# Editing a nanobody against a Streptomyces acyl carrier protein

Our target was an acyl carrier protein from Streptomyces: MSKVTDNLPDVDALGRAAAALVAEHLGLPEGEVRSARCLFDLPGFDSLAVIAVLEGLEERAGREVPAERIMPEAFESITSIAELFLPDRPAGPDVRQEDTV

The starting nanobody, numbered sequentially along its chain, was: QVQLVESGGGLVQTGGSLRLSCAASGRFFRLYGMGWFRQAPGKEREFVSSIEAFGGKTFYANSVKGRFTISRDNAKNTVYLQMNSLKAEDTAVYYCAATDYRNSDRVPAENYEYWGQGTQVTVSS

Predicted structure:
């Protein structure tokens, strides 16, 4: 039986799904989404877009992302979004106040 | 999508202190900048204080600078307004509100998408 029976998330598949969801929501080519230095710089990537992408990925992955992992670092790239679904690694501590100044 | 519930209002004497809380629903609280507004009888709703999404810069109306402090606890989905040295002029209904993370400055009330029901603060002599 394949690695799927171990319930480990397929991060590469989640990354491809994330890129497609972001591109679909923003009306952008997937290549532009994958090449973005920071997703927050893409036009239209607002709170509702982030929520829609997360919920689409959760449906595909069969699990929810805990609220404490929802940190700005998690949404900087397609890779960081996909990594939200890995076990044992929260998005990071809540120290964002310095980063937003 | 976000429900906001204020608490902590009440009656307090001039010079006293009060701490308002605003509890938010859902897993996505961190994505919103939060603000406090107030409305006294017969007056328009006015900006009091705000704090950026995720935690960040804070902003204050001139009338409350040095007396009020806004803060947020993202783990508890809660924003606070600590009000010290209260004056009769602070009497109002205080509203908690949420706006998109891209709004990083003091923004007008019309930019806030979600609002609480308000909590009454009464400052008596």
């Amino acid at each position: 039986m394949s690695k799927v029976t171990d319930n480990l998330p397929d991060v590469d598949a989640l990354g491809r799904a994330a890129a497609a969801l972001v591109a679909e929501h923003l009306g952008l080519p997937e290549g532009e989404v994958r090449s973005a230095r920071c997703l927050f710089d893409l036009p239209g990537f607002d709170s509702l877009a982030v929520i829609a992408v997360l919920e689409g990925l959760e449906e595909r992955a069969g699990r929810e992302v805990p609220a404490e992992r929802i940190m700005p670092e998690a949404f900087e790239s397609i890779t960081s979004i996909a990594e939200l679904f890995l076990p044992d690694r929260p998005a990071g501590p809540d120290v964002r106040q310095e980063d937003t100044v | 999508q976000v429900q906001l519930v204020e608490s902590g209002g009440g009656l307090v004497q001039t010079g006293g202190s009060l701490r308002l809380s605003c509890a938010a629903s859902g897993r996505f609280f961190r994505l919103y900048g939060m603000g406090w507004f107030r409305q006294a009888p017969g007056k328009e709703r006015e900006f009091v204080s705000s704090i950026e999404a995720f935690g960040g810069k804070t902003f204050y109306a001139n009338s409350v600078k040095g007396r009020f402090t806004i803060s947020r606890d993202n783990a508890k989905n809660t924003v606070y307004l600590q009000m010290n040295s209260l004056k009769a002029e602070d009497t109002a209904v205080y509203y908690c509100a949420a706006t998109d993370y891209r709004n990083s400055d003091r923004v007008p009330a019309e930019n806030y998408e979600y609002w609480g029901q308000g909590t009454q603060v009464t400052v008596s002599s």

All structures and binding changes here are computational predictions, not experimental observations.

## Trial 1: Position 32

We began in the binder's CDR1 with Tyr32 to Phe. The tyrosine had rested against the target's Ser47.

The variant scored far above the starting design and was carried forward. The pose shifted, and Phe32 reached target Ile51 as well as Ser47. Losing the hydroxyl probably suited the ring to that greasy neighbor.

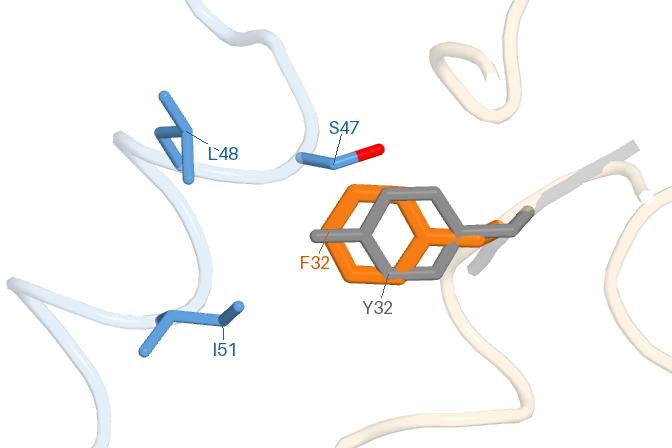
Tyr32 to Phe beside target Ser47, Leu48 and Ile51, with the old side chain gray, the new one orange and the target's residues blue. Throughout, dashed lines are the polar contacts of just the one model drawn; the discussion ignores those that don't recur across predictions.

## Trial 2: Positions 31, 32, 54 and 100

Next came Leu31 to His, Phe32 to Ser, Phe54 to Tyr and Asp100 to Gln. On the target, Leu31 had touched Val50, Ile51, Ile70 and Phe75; Phe32, Ser47 and Ile51; and CDR2's Phe54, Ile70 through Pro72. CDR3's Asp100 had hydrogen-bonded to target Ser47.

Together they were predicted to be strongly deleterious, and no reliable pose emerged. Making three hydrophobic contacts more polar may have been the cause.

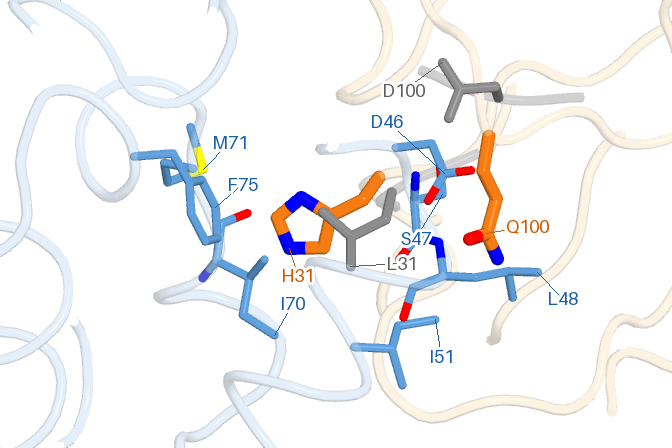
Leu31 to His and Asp100 to Gln, laid onto the earlier pose, near target Asp46, Ser47, Ile51 and Phe75.

## Trial 3: Positions 101 and 102

In CDR3, we tried Tyr101 to Met and Arg102 to His. The tyrosine had covered target Phe40 and Phe45 through Ser47, with hydrogen bonds to Phe45 and Ser47. The arginine had touched target Asp46.

This pair scored far below the best design so far. Met101 only grazed the target's Asp46, while His102 met its Phe40 and Asp46. CDR1 lost contacts too, suggesting a disturbance beyond the edited loop.

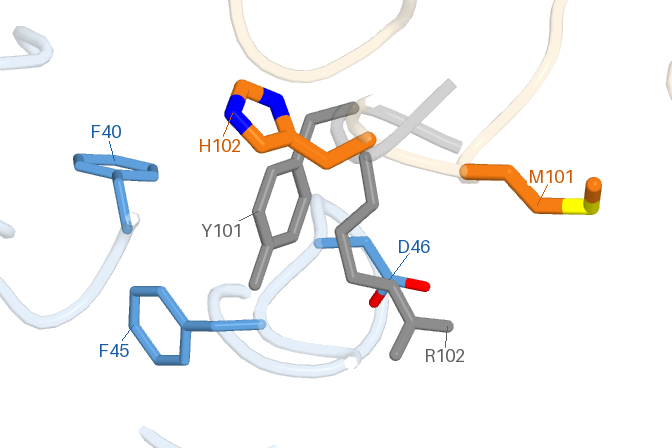
Tyr101 to Met and Arg102 to His near target Phe40, Phe45 and Asp46, with the old binder laid onto the new pose.

## Trial 4: Positions 101 and 113

Here Tyr101 to Met was paired with Glu113 to Leu, also in CDR3. Tyr101 had lain against the target's Phe40 and Phe45 through Ser47; Glu113 had no lasting contact.

The result was superior by the score, and both edits stayed. Met101 now packed against target Phe40, Ser47 and Val50, keeping the backbone hydrogen bond to Ser47, and Leu113 found target Leu48. Added hydrophobic contact plausibly helped. Notice how differently the same methionine sat with a different partner edit.

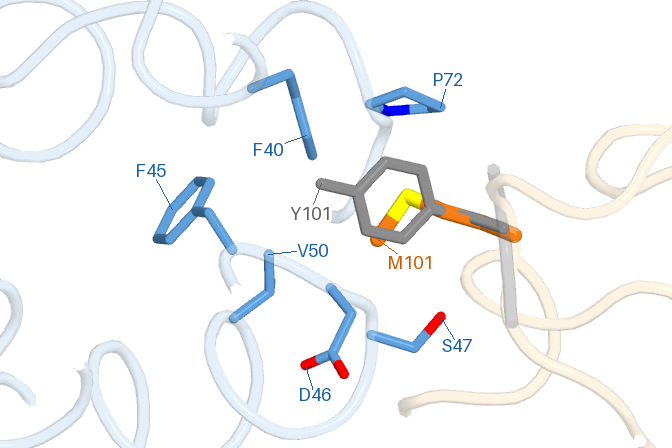
Tyr101 to Met among target Phe40, Asp46, Ser47 and Val50.

## Trial 5: Positions 27 and 28

Back in CDR1, the edits were Arg27 to Tyr and Phe28 to Tyr. Arg27 had formed salt bridges with target Glu58 and Glu64 and a hydrogen bond to the Val65 backbone. Phe28 had touched target Ile51, Leu54, Glu55 and Ile70.

The variant scored below the best design so far. Tyr28 kept most of that packing and hydrogen-bonded to target Glu58, but Tyr27 merely brushed target Ala67. The lost salt bridges were the likelier cost.

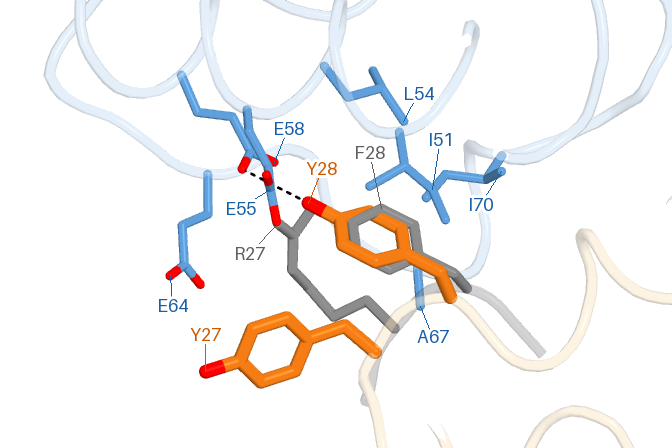
Arg27 to Tyr and Phe28 to Tyr near target Ile51, Glu58, Glu64 and Ala67.

## Trial 6: Position 28

What about Phe28 to Asn alone? The ring had spanned the target's Ile51, Leu54, Glu55 and Ile70.

By the score, this was far inferior. Asn28 retained only Ile51, and the binder's Arg27 and Arg30 each lost a hydrogen bond to the target's backbone. A small polar side chain apparently could not cover this surface or steady the loop.

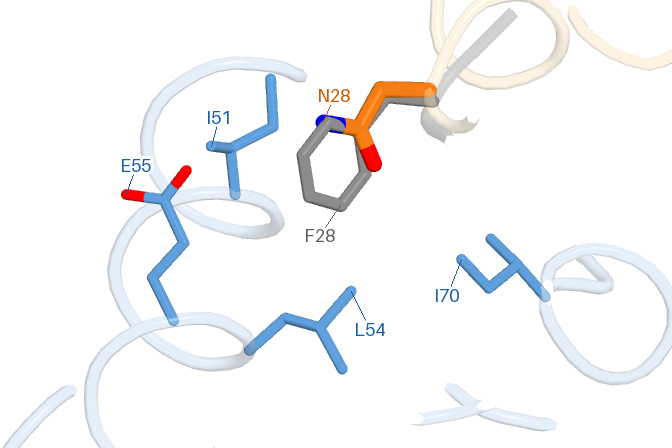
Phe28 to Asn facing target Ile51, Leu54, Glu55 and Ile70.

## Trial 7: Position 27

Arg27 to Met changed only the binder residue that had paired with target Glu58 and Glu64 and bonded to Val65.

The edit was predicted to be severely deleterious, leaving no trustworthy pose. Methionine is long and flexible but uncharged, so arginine's charged, hydrogen-bonding tip was probably what mattered.

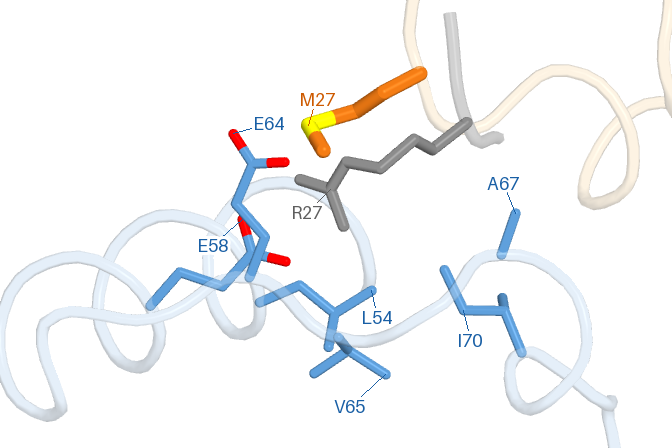
Arg27 to Met near target Glu58, Glu64 and Val65.

## Trial 8: Positions 28, 31, 32 and 102

We then combined Phe28 to Tyr, Leu31 to Arg, Phe32 to Leu and Arg102 to Lys. The three CDR1 residues had all touched target Ile51, and Arg102 had touched target Asp46.

The combination scored far below the best design so far and could not be placed with confidence. Pushing arginine into a hydrophobic patch was one suspect, though no edit was isolated.

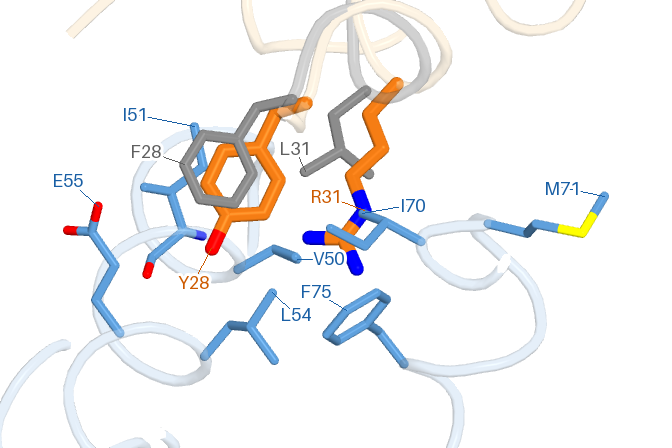
Leu31 to Arg and Phe28 to Tyr, laid onto the earlier pose, near target Val50, Ile51 and Ile70.

## Trial 9: Positions 27 and 31

Arg27 to Tyr came with Leu31 to Phe. The arginine had held the target's Glu58 and Glu64; the leucine had sat against its Val50, Ile51 and Ile70.

The pair proved far inferior by the score. Phe31 kept those contacts and added target Phe75, but Tyr27 offered only packing, against target Leu54 and Ile70. Missing salt bridges probably hurt, and the larger ring may have crowded the binder's Phe28, which lost Ile70.

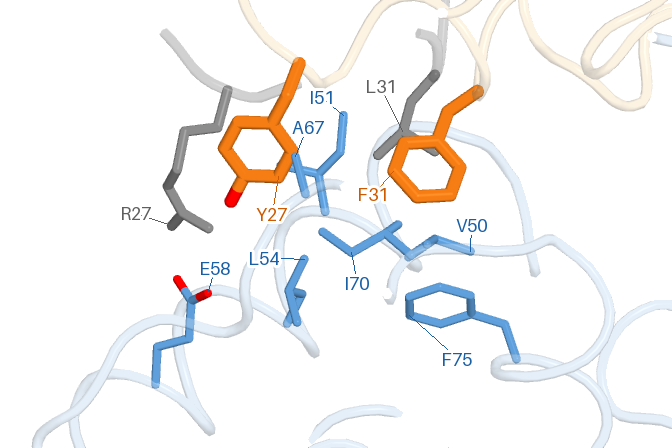
Leu31 to Phe and Arg27 to Tyr near target Val50, Glu58, Ile70 and Phe75.

## Trial 10: Positions 54 and 100

Now take Phe54 to Met and Asp100 to Met. Phe54 had touched target Met71 and Pro72. Asp100 had hydrogen-bonded to the side chain and backbone of target Ser47, close to the like-charged Asp46.

These edits were predicted to be deleterious. Met54 kept only Pro72, and Met100 touched Asp46 and Ser47 without hydrogen bonds. Removing the repulsion apparently did not repay those losses.

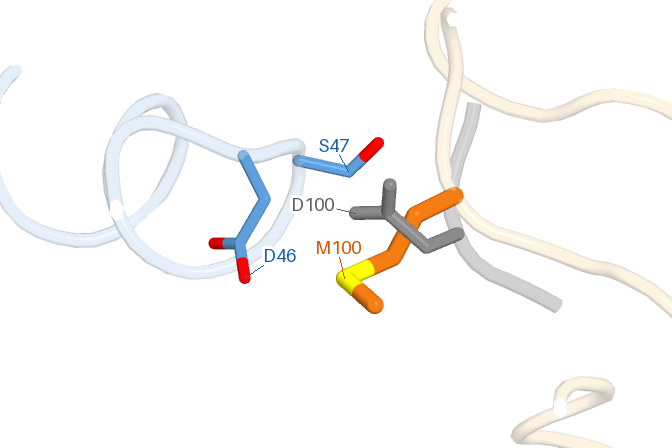
Asp100 to Met beside target Asp46 and Ser47.

## Trial 11: Position 32

Phe32 to Leu replaced the binder ring that had lain against target Ser47 and Ile51.

It scored far below the best design so far. Leu32 lost Ile51 and scarcely reached Ser47, which the binder's Met101 also stopped packing against. Being hydrophobic seemed insufficient here without the ring's reach.

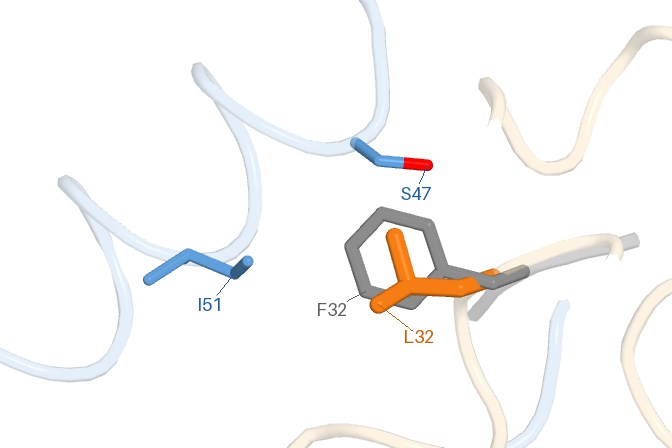
Phe32 to Leu beside target Ser47 and Ile51.

## Trial 12: Positions 57 and 111

The edits were Lys57 to Arg in CDR2 and Asn111 to Asp in CDR3. Neither original residue had touched the target consistently.

This variant scored above the best design so far and replaced it. The new residues also made no stable contact, although binder Phe54 gained target Glu73 and binder Arg102 gained target Phe40. Any benefit was presumably indirect; the contacts did not reveal how it arose.

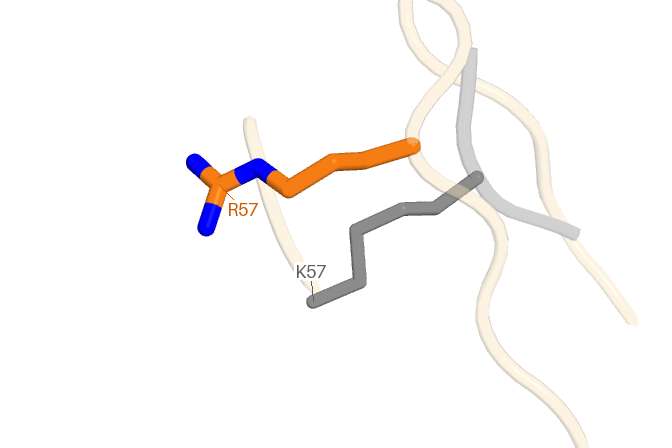
Lys57 to Arg, with no target residue close enough to be drawn.

## Trial 13: Positions 28 and 31

We tried Phe28 to Arg with Leu31 to Phe. Phe28 had touched target Ile51, Glu55 and Ile70, while Leu31 had nestled among target Val50, Ile51, Ile70 through Pro72, and Phe75.

The prediction was strongly deleterious. Arg28 kept only Ile51 and formed no salt bridge, Phe31 traded Met71 and Pro72 for target Leu54, and the binder's Arg27 lost several contacts. Either edit could have unsettled CDR1.

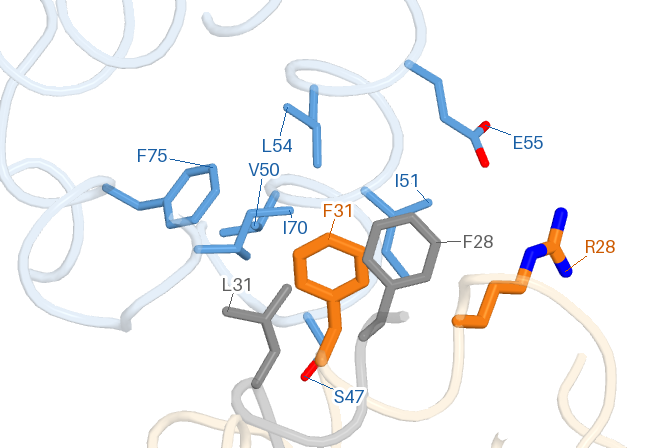
Leu31 to Phe and Phe28 to Arg near target Val50, Ile51, Glu55 and Ile70.

## Trial 14: Positions 28, 55, 102 and 106

This trial joined Phe28 to Tyr, Gly55 to Asp, Arg102 to His and Arg106 to Ser. Phe28 had touched target Ile51, Glu55 and Ile70, and Arg102 target Phe40, Phe45 and Asp46. Gly55 in CDR2 and Arg106 in CDR3 had no persistent contacts.

The set was superior by the score, and all four were kept. Tyr28 preserved packing on Ile51 and Ile70 while hydrogen-bonding to Glu55. His102 touched only Phe40, binder Asp55 and Ser106 made no steady contact, and Arg27 lost its salt bridge to target Glu64. The new hydrogen bond may have helped, but we could not assign the credit.

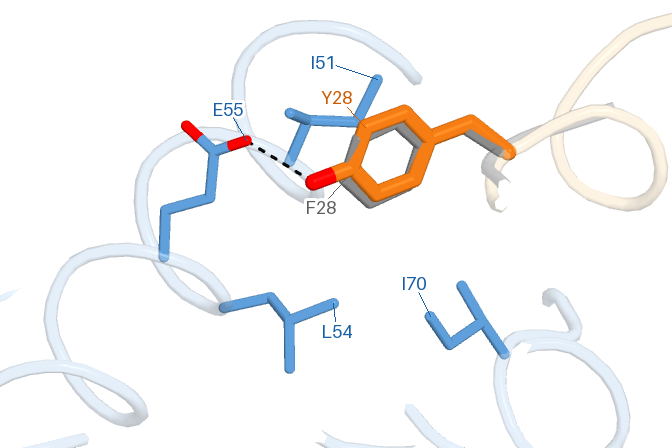
Phe28 to Tyr among target Ile51, Leu54, Glu55 and Ile70.

## Trial 15: Positions 28 and 30

Next were Tyr28 to Glu and Arg30 to Pro. Tyr28 had touched target Ile51 and Ile70 and bonded to Glu55. Arg30 had bonded to the target's Glu68 backbone and packed against its Glu68, Ile70 and Met71.

The variant scored far below the best design so far. Glu28 held only Ile51, and Pro30 just skimmed target Ile70 through Pro72. Glutamate was probably unwelcome near an acidic helix, and proline could not donate a hydrogen bond.

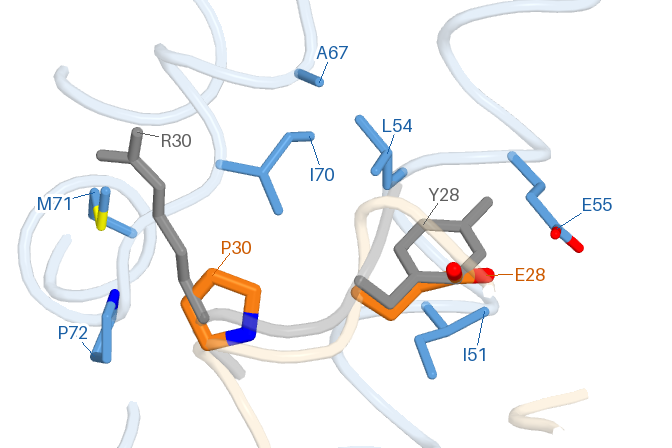
Arg30 to Pro and Tyr28 to Glu near target Ile51, Glu55, Ile70 and Met71.

## Trial 16: Positions 28 and 54

Tyr28 to Leu and Phe54 to Leu exchanged two binder rings. The first had contacted target Ile51, Glu55 and Ile70, the second target Phe40 and Pro72.

By the score the pair was far inferior, and it yielded no dependable pose. Leucine may have offered too little surface at either site.

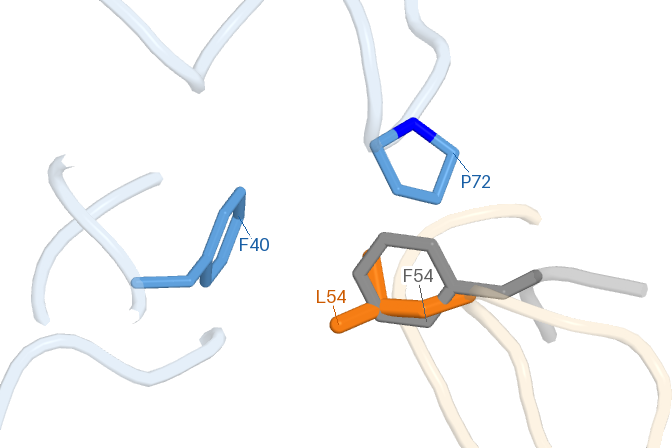
Phe54 to Leu near target Phe40 and Pro72.

## Trial 17: Positions 28 and 114

Tyr28 to Val was combined with Tyr114 to Asp. Tyr28 had met the target's Ile51, Glu55 and Ile70, whereas CDR3's Tyr114 had only grazed its Leu48.

The edits were predicted to be highly deleterious, and the pose became uncertain. Valine was probably too short to replace the ring, though the aspartate may have contributed.

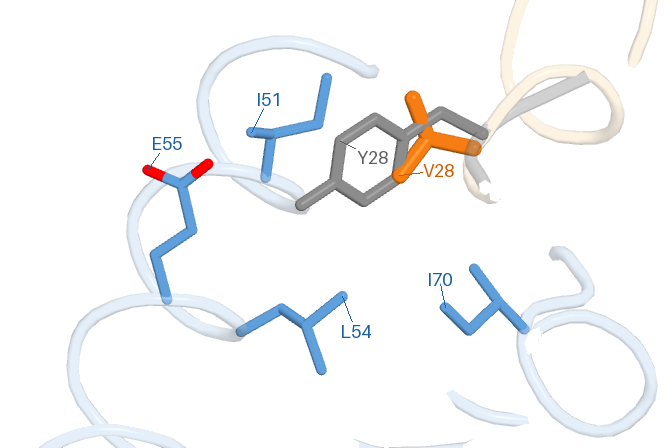
Tyr28 to Val facing target Ile51, Leu54, Glu55 and Ile70.

## Trial 18: Positions 100 and 114

Here Asp100 to Phe accompanied Tyr114 to Asp. Asp100 had hydrogen-bonded to target Ser47, and Tyr114 had lightly touched target Leu48.

This scored far below the best design so far. Phe100 packed against target Asp46 and Leu48 without the hydrogen bonds, and Asp114 made no lasting contact. Binder Met101 lost target Val50 and His102 lost target Phe40, suggesting that CDR3 had been displaced.

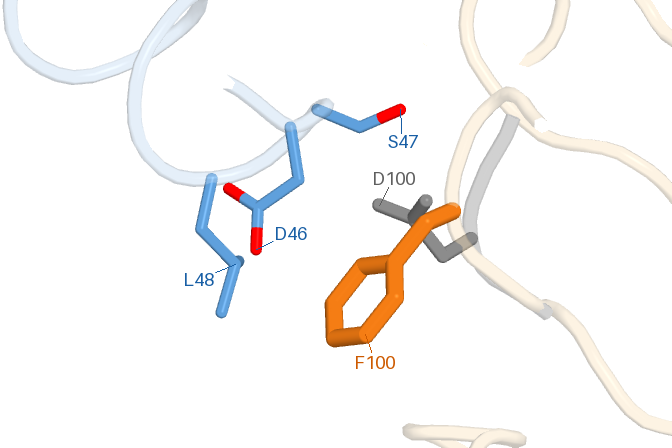
Asp100 to Phe near target Asp46, Ser47 and Leu48.

## Trial 19: Positions 99, 102, 108 and 109

Within CDR3, we tried Thr99 to Ile, His102 to Gly, Pro108 to Arg and Ala109 to Pro. Only His102 had steadily touched the target, at Phe40.

The set was predicted to be neutral and was not kept. None of the new residues made a stable contact, and binder Arg30 lost its hydrogen bond to target Glu68. The histidine's contact therefore seemed dispensable, at least in this combination.

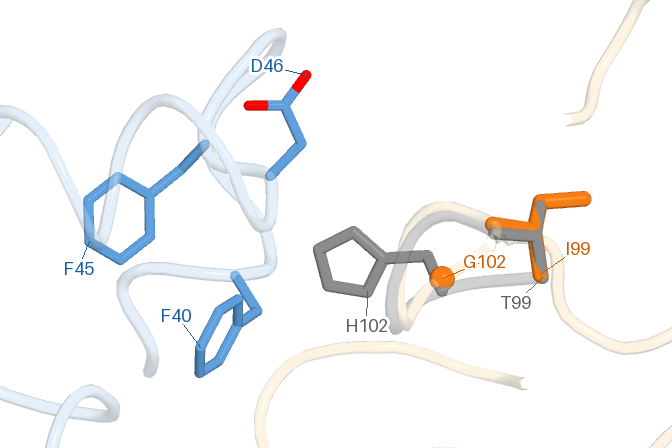
His102 to Gly and Thr99 to Ile near target Phe40, Phe45 and Asp46.

## The design and its target

The best design overall came from trial 14 and carried the edits of trials 1, 4, 12 and 14. It scored far above the start, with a confidently predicted interface.

Its sequence was: QVQLVESGGGLVQTGGSLRLSCAASGRYFRLFGMGWFRQAPGKEREFVSSIEAFDGRTFYANSVKGRFTISRDNAKNTVYLQMNSLKAEDTAVYYCAATDMHNSDSVPAEDYLYWGQGTQVTVSS

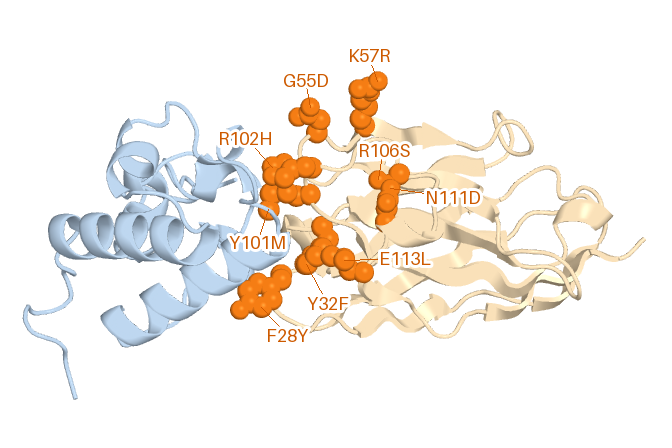
The whole final complex, with the target pale blue, the binder pale orange and the side chains that differ from the start as orange spheres.

So what did this target want? The predictions favored a binder whose CDR1 covered the hydrophobic patch around target Ile51 and Ile70, with an aromatic ring at binder position 28, leucine at 31 and phenylalanine at 32. At the target's acidic rim, they favored binder Arg27 for its salt bridge to Glu58, with Arg30 reaching the Glu68 backbone.

Elsewhere, the preferred designs kept binder Phe54 against target Pro72, Asp100 hydrogen-bonded to target Ser47, and Met101 against target Phe40 and Val50, while position 102 looked more forgiving. The evidence at 30, 31, 54 and 100 through 102 came only from combined edits.

The predictions argued against removing the charge at 27, using non-aromatic side chains at 28 or 32, and trading Asp100's hydrogen bonds for hydrophobic bulk.